# An antibody Fv against an Ancylostoma ankyrin repeat protein

The target, an ankyrin repeat protein from Ancylostoma: MVDQQDNNQETPMHLVCHNGYMEAVSLLHEFGARLDILDEEERVSLHRAASEGQTAVVRQLVKWDKRLMVHKDEHGNTPLHLAAEYGKGLCYE

The starting Fv, numbered sequentially along each chain (H: heavy, L: light, target residues unprefixed): VH: EVQLVQSGAEVKKPGASVKVSCKASGFDITKYLIHWVRQRPGQGLEWIGWISQRKGKTMFDPKFQGKARITVDASISTAYLELSRLRSDDTAVYYCSRLRKSYWGQGTLVTVSS VL: AVVMTQTPLSLPVTLGQPASISCKSSQSFDGDLGYYVLNWFQQRPGQSPKRLIYLTSSRISGVPDRFSGSGSGTDFTLKISRVEAEDLGVYYCWQDYNAVYTFGQGTKLEIK

Predicted complex (target, then binder):
């Protein structure tokens, strides 16, 4: 239930991490939401937070499970790679 | 539905080359790594390499460097593995795969014998 | 180059009993964090390999909780708490280091 995946294999945790909803992230984690569920692109919730520059969420997820920092999505990107791409996008905007 | 459909079995003599095809359906072949893996008779899986069309890059196990080539024809959603200078110990079933998602082709037996 | 060494290569089991498979890497991965990247495949007879475990201990969705992965440094273990008939087949550890993938030799889990 808490880790139910949608048609893109995304969990509620993926979505709230993407959007930076820290209260929801904390609540879902309190109810046992896994941080390591893979969406269709093999992304964990940390990838989703990093790709959108959600820094507070990124810090919290790493505190809870540092393994996530080294996970590569299907494209070979770690969350750090996606965070760097976010920063480049901001520079050019 | 994701599918990877490979070309049929091949019989080759030592010194020849072979080109195995892998047609993808159900996903955009240009967005994901396509891996090639072989399994020799009575042995385990051996990783050969991958191609990323998105990144324009290939990567190989060192023992296949210069022996294997991996290409993609995006217009027909097909990846290829080409092996050159075949030897008898290259006899194996060759698989294409979206490895991390456990999508595998059905395998292609390449037999190298004199 | 990284070498992944599995033991045993053949593991006879009795259904309902536990099983344990070891995988050792010839070198530690990318600093302290790199040891979290080990994966396990299951290949049932006549079937394609399926990923069971990633990040050393995370189960792919739908994998029964009788499967568990653990390890650190260069030493990793896959455990099955109670072997069922559907668990028979070959198990491979694998990892990628600098985008190069390496597989263990495989461990055949078979009826004693």
């Amino acid at each position: 239930m808490v880790d139910q995946q949608d048609n893109n294999q995304e969990t509620p945790m993926h979505l709230v991490c993407h959007n930076g909803y820290m209260e929801a992230v904390s609540l879902l984690h309190e109810f046992g939401a896994r941080l390591d569920i893979l969406d269709e692109e093999e992304r964990v919730s940390l990838h989703r937070a990093a790709s959108e520059g959600q820094t507070a969420v990124v810090r919290q997820l790493v505190k809870w499970d540092k393994r996530l920092m080294v996970h590569k999505d299907e494209h070979g990107n770690t969350p750090l790679h996606l965070a760097a791409e976010y920063g480049k996008g901001l520079c050019y905007e | 539905e994701v599918q990877l459909v490979q070309s049929g079995a091949e019989v080759k003599k030592p010194g020849a080359s072979v080109k195995v095809s892998c047609k993808a359906s159900g996903f955009d072949i240009t967005k994901y790594l396509i891996h090639w893996v072989r399994q020799r008779p009575g042995q385990g899986l051996e990783w050969i390499g991958w191609i990323s069309q998105r990144k324009g890059k290939t990567m190989f196990d060192p023992k296949f460097q210069g022996k294997a080539r991996i290409t993609v024809d995006a217009s027909i959603s097909t990846a290829y593995l080409e092996l050159s200078r075949l030897r008898s110990d290259d006899t194996a079933v060759y698989y294409c795969s979206r490895l991390r998602k456990s999508y595998w082709g059905q395998g292609t037996l390449v037999t190298v014998s004199s | 180059a990284v070498v992944m060494t599995q033991t045993p290569l053949s593991l006879p089991v009795t259904l309902g009993q536990p099983a344990s498979i070891s995988c050792k890497s010839s070198q530690s991965f990318d600093g302290d964090l790199g040891y979290y990247v080990l994966n396990w495949f299951q290949q049932r007879p006549g079937q394609s390999p399926k990923r069971l475990i990633y990040l050393t201990s995370s189960r792919i969705s739908g994998v029964p909780d009788r499967f568990s992965g653990s390890g650190s440094g260069t030493d990793f273990t896959l455990k099955i708490s109670r072997v069922e008939a559907e668990d028979l087949g070959v198990y491979y550890c694998w990892q990628d280091y600098n985008a190069v993938y390496t597989f263990g030799q495989g461990t055949k889990l078979e009826i004693k």

None of these binders was made or assayed, so every structure and binding effect is a prediction.

## CDR-L2 and the neighboring framework

The first mutant, L:Ser58→Ala, ranked about level with the starting design, which remained the baseline. This CDR-L2 serine had hydrogen-bonded to the target's Asp36 and Arg67. Alanine gave up both bonds but still rested against Asp36, suggesting that the hydroxyl contributed little overall.

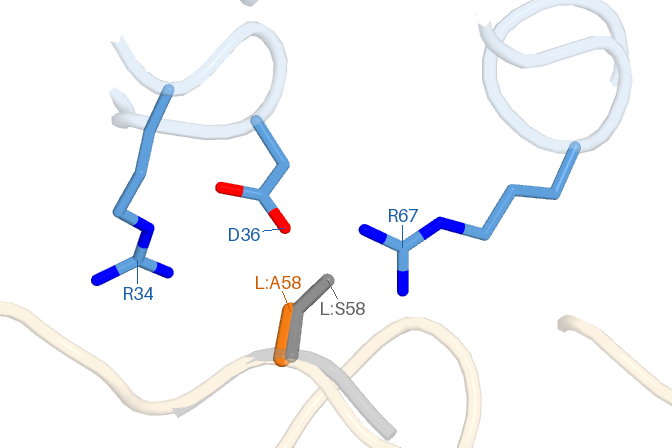
L:Ser58→Ala, with the old side chain in gray, the new one in orange, and target Arg34, Asp36 and Arg67 in blue. These views use one predicted model apiece and draw its polar contacts as dashes; the text counts only contacts that most of the models share.

The combination of L:Tyr54→Glu, L:Ile60→Trp and L:Asp96→Gln ranked far worse. Framework L:Tyr54 had lain against Asp36, Leu38 and His71 and bonded to the Asp36 backbone, L:Ile60 had grazed Leu38, and L:Asp96 in CDR-L3 had formed a salt bridge with Lys72. The mutant could not be placed reliably on the target, so its contacts are unknown. A carboxylate near Asp36 and the missing bridge are both plausible costs.

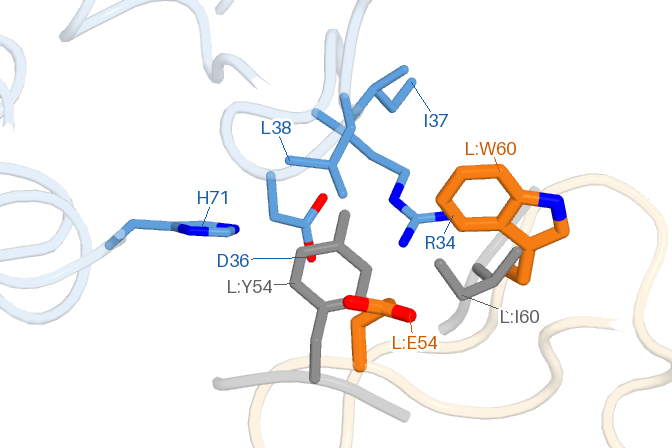
L:Tyr54→Glu and L:Ile60→Trp, with target Asp36, Leu38 and His71.

## The heavy-chain loops and CDR-L1

Together, H:Leu33→Tyr, H:Arg54→Glu and L:Tyr35→Val were computed to be favorable and became the baseline. In CDR-H1, the leucine had only brushed Glu74, whereas tyrosine settled against His75. In CDR-L1, valine met Lys66, Arg67 and Val70, where the larger tyrosine had found no lasting partner. H:Glu54 in CDR-H2 made no stable contact, while H:Lys101 gained a salt bridge to Glu42. Improved packing may explain the gain, though no single replacement can be credited.

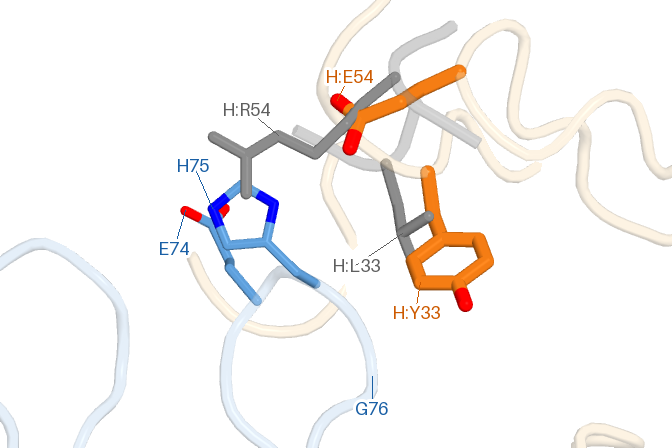
H:Leu33→Tyr and H:Arg54→Glu, with target Glu74, His75 and Gly76.

Adding H:Arg100→Gln and L:Phe29→Pro gave a mutant that ranked better, and both were carried forward. The CDR-H3 arginine had skimmed Glu42, Lys72 and Asp73; the shorter, neutral glutamine hydrogen-bonded to the Lys72 backbone. Neither residue at L:29 engaged the target, so any effect there was presumably indirect. H:Tyr33 lost its packing against His75 along the way.

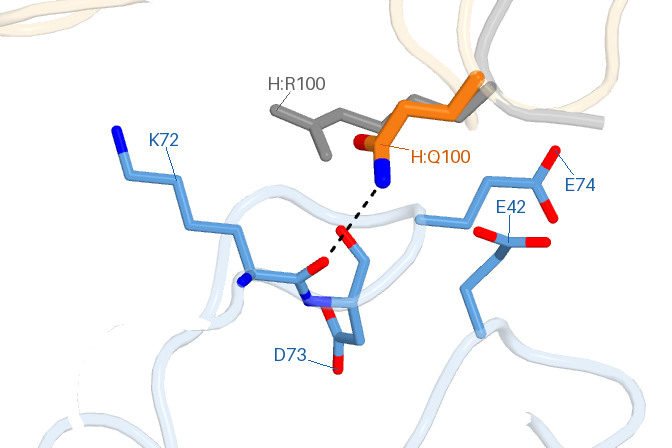
H:Arg100→Gln, with target Glu42, Lys72, Asp73 and Glu74.

## CDR-H3 and the light-chain loops

H:Lys101→Tyr, L:Ser58→Tyr and L:Arg59→Gln together left the ranking essentially unchanged and were not kept. Removing the lysine cost a salt bridge to Glu42 and a bond to the Glu40 backbone, and H:Tyr101 found nothing in their place. L:Tyr58 reached further than serine, adding Asp65 and Leu68 as partners, while the L:Gln59 backbone bonded to Arg34. Gains and losses may have cancelled, although the Fv also shifted on the target.

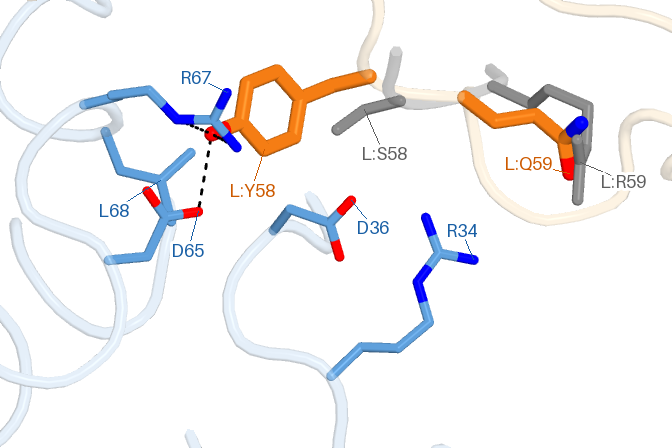
L:Ser58→Tyr and L:Arg59→Gln, with target Arg34, Asp36, Asp65, Arg67 and Leu68.

L:Gly31→Ser was computed to be neutral, and the baseline stood. Neither residue at this CDR-L1 position held a contact with the target, which probably explains the indifference.

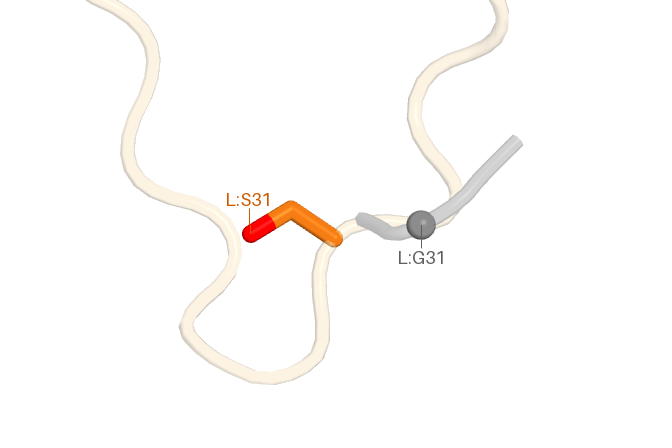
L:Gly31→Ser, with the old binder overlaid on the new pose and no target residue near enough to draw.

Pairing L:Tyr54→Leu with L:Ser58→Trp was computed to be strongly unfavorable. Leucine lost the bond to the Asp36 backbone and only grazed Leu38 and His71. Tryptophan bonded to Asp36 and spread over Leu38, Val44, Arg67, Leu68 and His71, while across the interface CDR-H3 exchanged some of its hydrogen bonds. The indole's broad footprint did not rescue the pair.

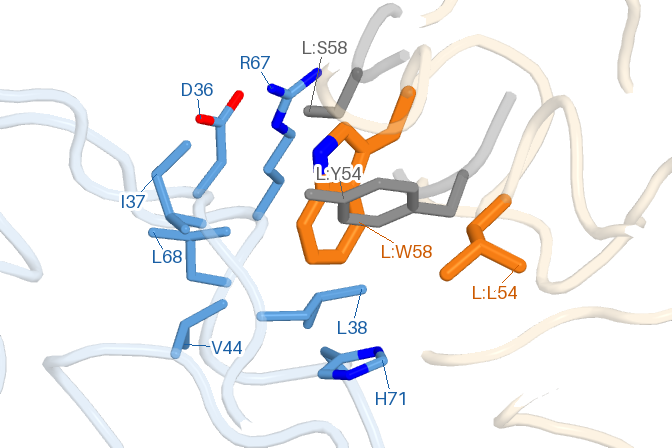
L:Ser58→Trp and L:Tyr54→Leu, with target Asp36, Leu38, Val44, Arg67, Leu68 and His71.

A mutant carrying H:Glu54→Asn, H:Gln100→Lys and L:Val35→Ala ranked worse. H:Lys100 preserved the bond to the Lys72 backbone and added packing against Glu42, while H:Asn54 had no stable partner. Alanine kept Val70 but no longer reached Lys66. The smaller hydrophobic surface may have mattered, but neighboring heavy-chain contacts also rearranged, leaving the cause uncertain.

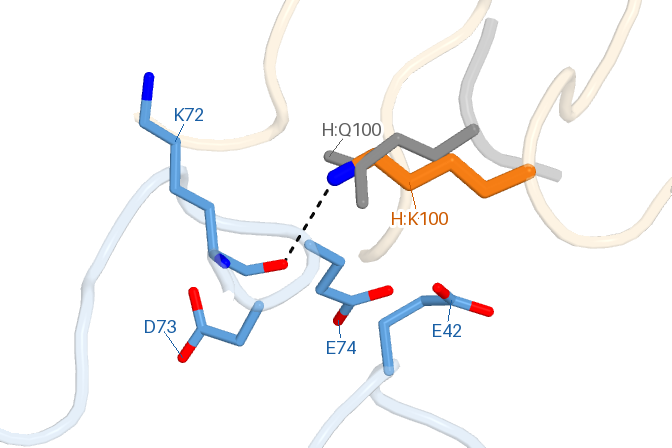
H:Gln100→Lys, with target Glu42, Lys72, Asp73 and Glu74.

## The light chain around target Arg34, Asp36 and Arg67

With L:Arg59→Thr, the ranking hardly moved, and arginine was retained. It had touched Arg34 only lightly, whereas threonine bonded to that residue through its own backbone. Such a bond needs no particular side chain, which may be why the position tolerated the change.

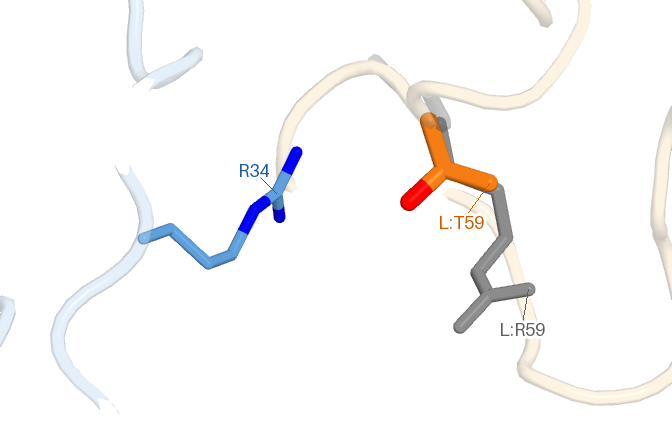
L:Arg59→Thr beside target Arg34.

On its own, L:Tyr54→Leu ranked worse than the baseline. The hydrogen bond to the Asp36 backbone disappeared, and firm packing against Leu38 gave way to glancing contacts with Leu38, Arg67 and His71. Hydrophobicity alone seems insufficient here: tyrosine offers both a flat ring and a hydroxyl that can reach the target's main chain.

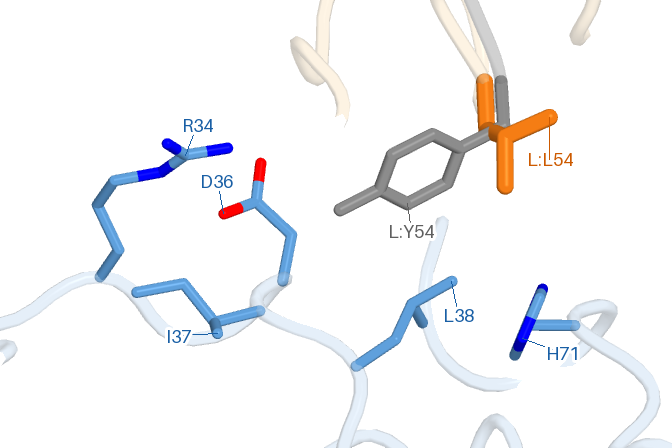
L:Tyr54→Leu, with target Asp36, Leu38 and His71.

The set of H:Gln100→Asn, L:Leu55→Gln and L:Ala99→Gln was computed to be markedly unfavorable. Asparagine, one methylene shorter than glutamine, lost the bond to the Lys72 backbone. L:Leu55 had nestled against Arg67 and His71 and bonded to Arg67 through its backbone, but its polar successor merely brushed Asp36 and His71. L:Val35 also lost its packing, while L:99 in CDR-L3 stayed in marginal contact with Lys72. Loosening on both chains probably contributed.

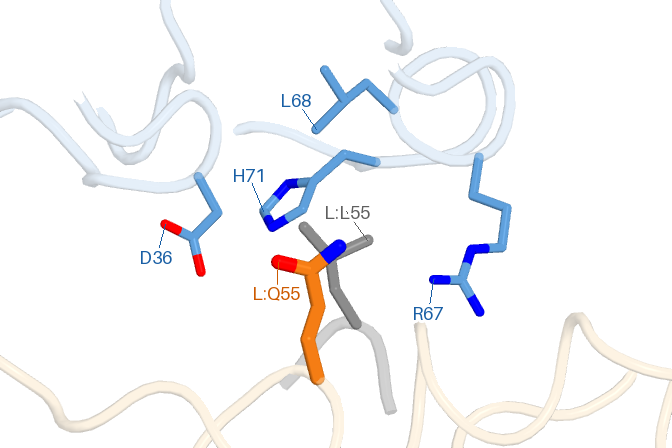
L:Leu55→Gln, with target Asp36, Arg67, Leu68 and His71.

Made singly, L:Ser58→Tyr ranked better and entered the baseline. Tyrosine kept the packing against Asp36 and the bond to Arg67, traded the Asp36 hydrogen bond for one to Asp65, and leaned on Leu68. Since alanine had been neutral, the benefit probably came from added reach. The heavy chain adjusted too: H:Arg98 engaged Glu40 and H:Tyr33 returned to His75, while H:Gln100 and H:Lys101 lost their bonds to the Lys72 and Glu40 backbones.

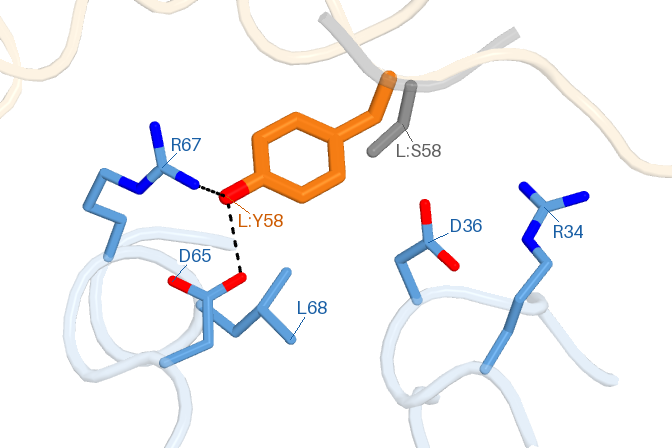
L:Ser58→Tyr, with target Asp36, Asp65, Arg67 and Leu68.

## The loops facing target Val70 and His75

Combining H:Lys31→Glu with L:Tyr58→Ser produced a mutant that ranked far worse. The H:Lys31 backbone had bonded to His75, but the Fv moved and glutamate only grazed Gln60. Serine held none of the tyrosine's contacts, and H:Tyr33 and H:Lys55 also let go of His75. Undoing the tyrosine probably explains part of the drop, and a new negative charge near an acidic surface may have added to it.

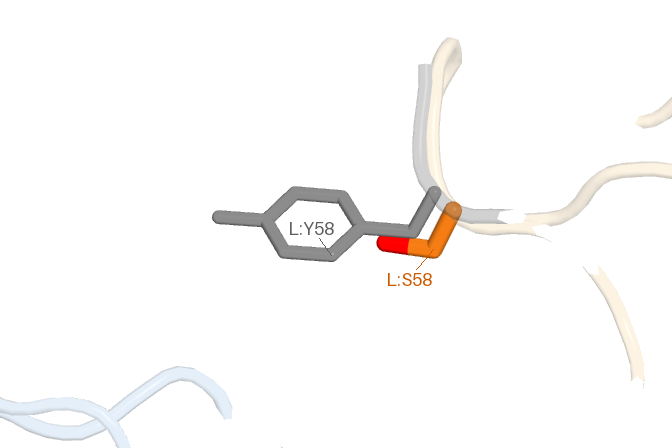
L:Tyr58→Ser, with the old binder superposed on the new pose and no target residue close enough to show.

L:Leu33→Ile, L:Val37→Ile and L:Arg59→Gln were jointly computed to be very unfavorable. L:Ile33 lost the leucine's packing against Val70, L:Ile37 stayed at the fringe of that residue, and L:Gln59 preserved the backbone bond to Arg34. The target's Arg67 switched its hydrogen bonding from L:Tyr58 to L:Leu55 and L:Ser57. Side-chain shape near Val70 may matter, but these modest changes do not fully explain so large a fall.

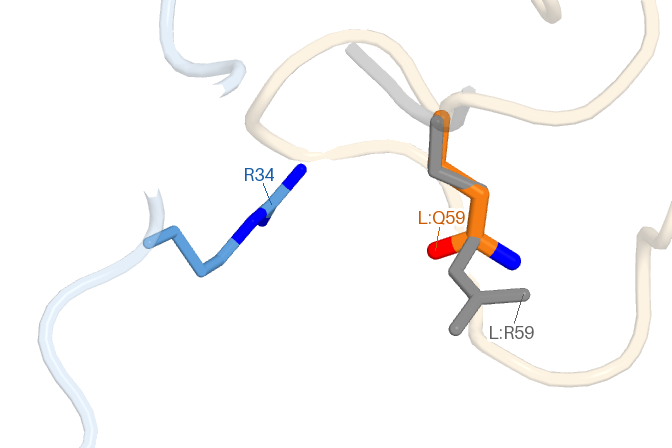
L:Arg59→Gln beside target Arg34.

With H:Tyr33→Ile, H:Tyr103→Phe and L:Val35→Thr, the design ranked much worse. Isoleucine still lay against His75. Phenylalanine, lacking the hydroxyl, lost both the hydrogen bond and the packing with Glu40, and H:Arg98 lost its hold on Glu40 as well. Threonine, similar to valine in shape but polar, no longer met Arg67 or Val70. Either site could account for the decline.

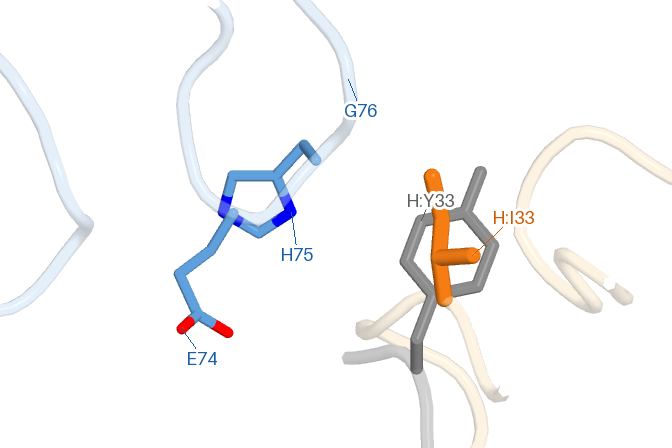
H:Tyr33→Ile, with target Glu74, His75 and Gly76.

## The whole interface

The best design was the baseline established by L:Ser58→Tyr, which also carried H:Leu33→Tyr, H:Arg54→Glu, H:Arg100→Gln, L:Phe29→Pro and L:Tyr35→Val. It ranked far better than the start, and its interface was predicted with confidence.

Its sequence: VH: EVQLVQSGAEVKKPGASVKVSCKASGFDITKYYIHWVRQRPGQGLEWIGWISQEKGKTMFDPKFQGKARITVDASISTAYLELSRLRSDDTAVYYCSRLQKSYWGQGTLVTVSS VL: AVVMTQTPLSLPVTLGQPASISCKSSQSPDGDLGVYVLNWFQQRPGQSPKRLIYLTSYRISGVPDRFSGSGSGTDFTLKISRVEAEDLGVYYCWQDYNAVYTFGQGTKLEIK

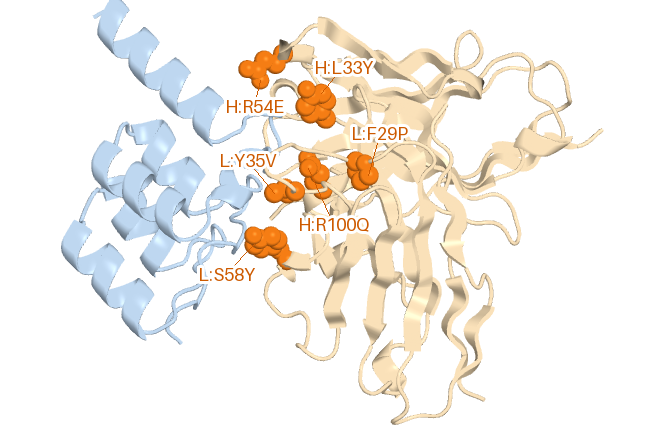
The final complex, with the target in pale blue, the binder in pale orange and side chains that differ from the start as orange spheres.

The predictions most clearly favor tyrosines at L:54 and L:58, each supported by a single replacement. Both combine ring packing with hydrogen bonding, L:Tyr54 around Asp36, Leu38 and His71, and L:Tyr58 around Asp36, Asp65, Arg67 and Leu68.

Less directly, they favor aliphatic side chains facing the stretch from Arg67 to His71, namely L:Leu33, L:Val35 and L:Leu55. The acidic Glu40, Glu42 and Glu74 appear to suit cations and hydrogen-bond donors, supplied by H:Arg98, H:Lys101, L:Arg51 and H:Tyr103, although neutral glutamine served at H:100. His75 is met by the rings of H:Tyr32 and H:Tyr33 and the backbone of H:Lys31.

The predictions argue against giving up the L:54 tyrosine. On the weaker evidence of combined replacements, they also disfavor polar residues at L:35 or L:55, an acid at H:31 and removal of the H:Tyr103 hydroxyl. The single replacements at L:31 and L:59 made little difference to predicted binding.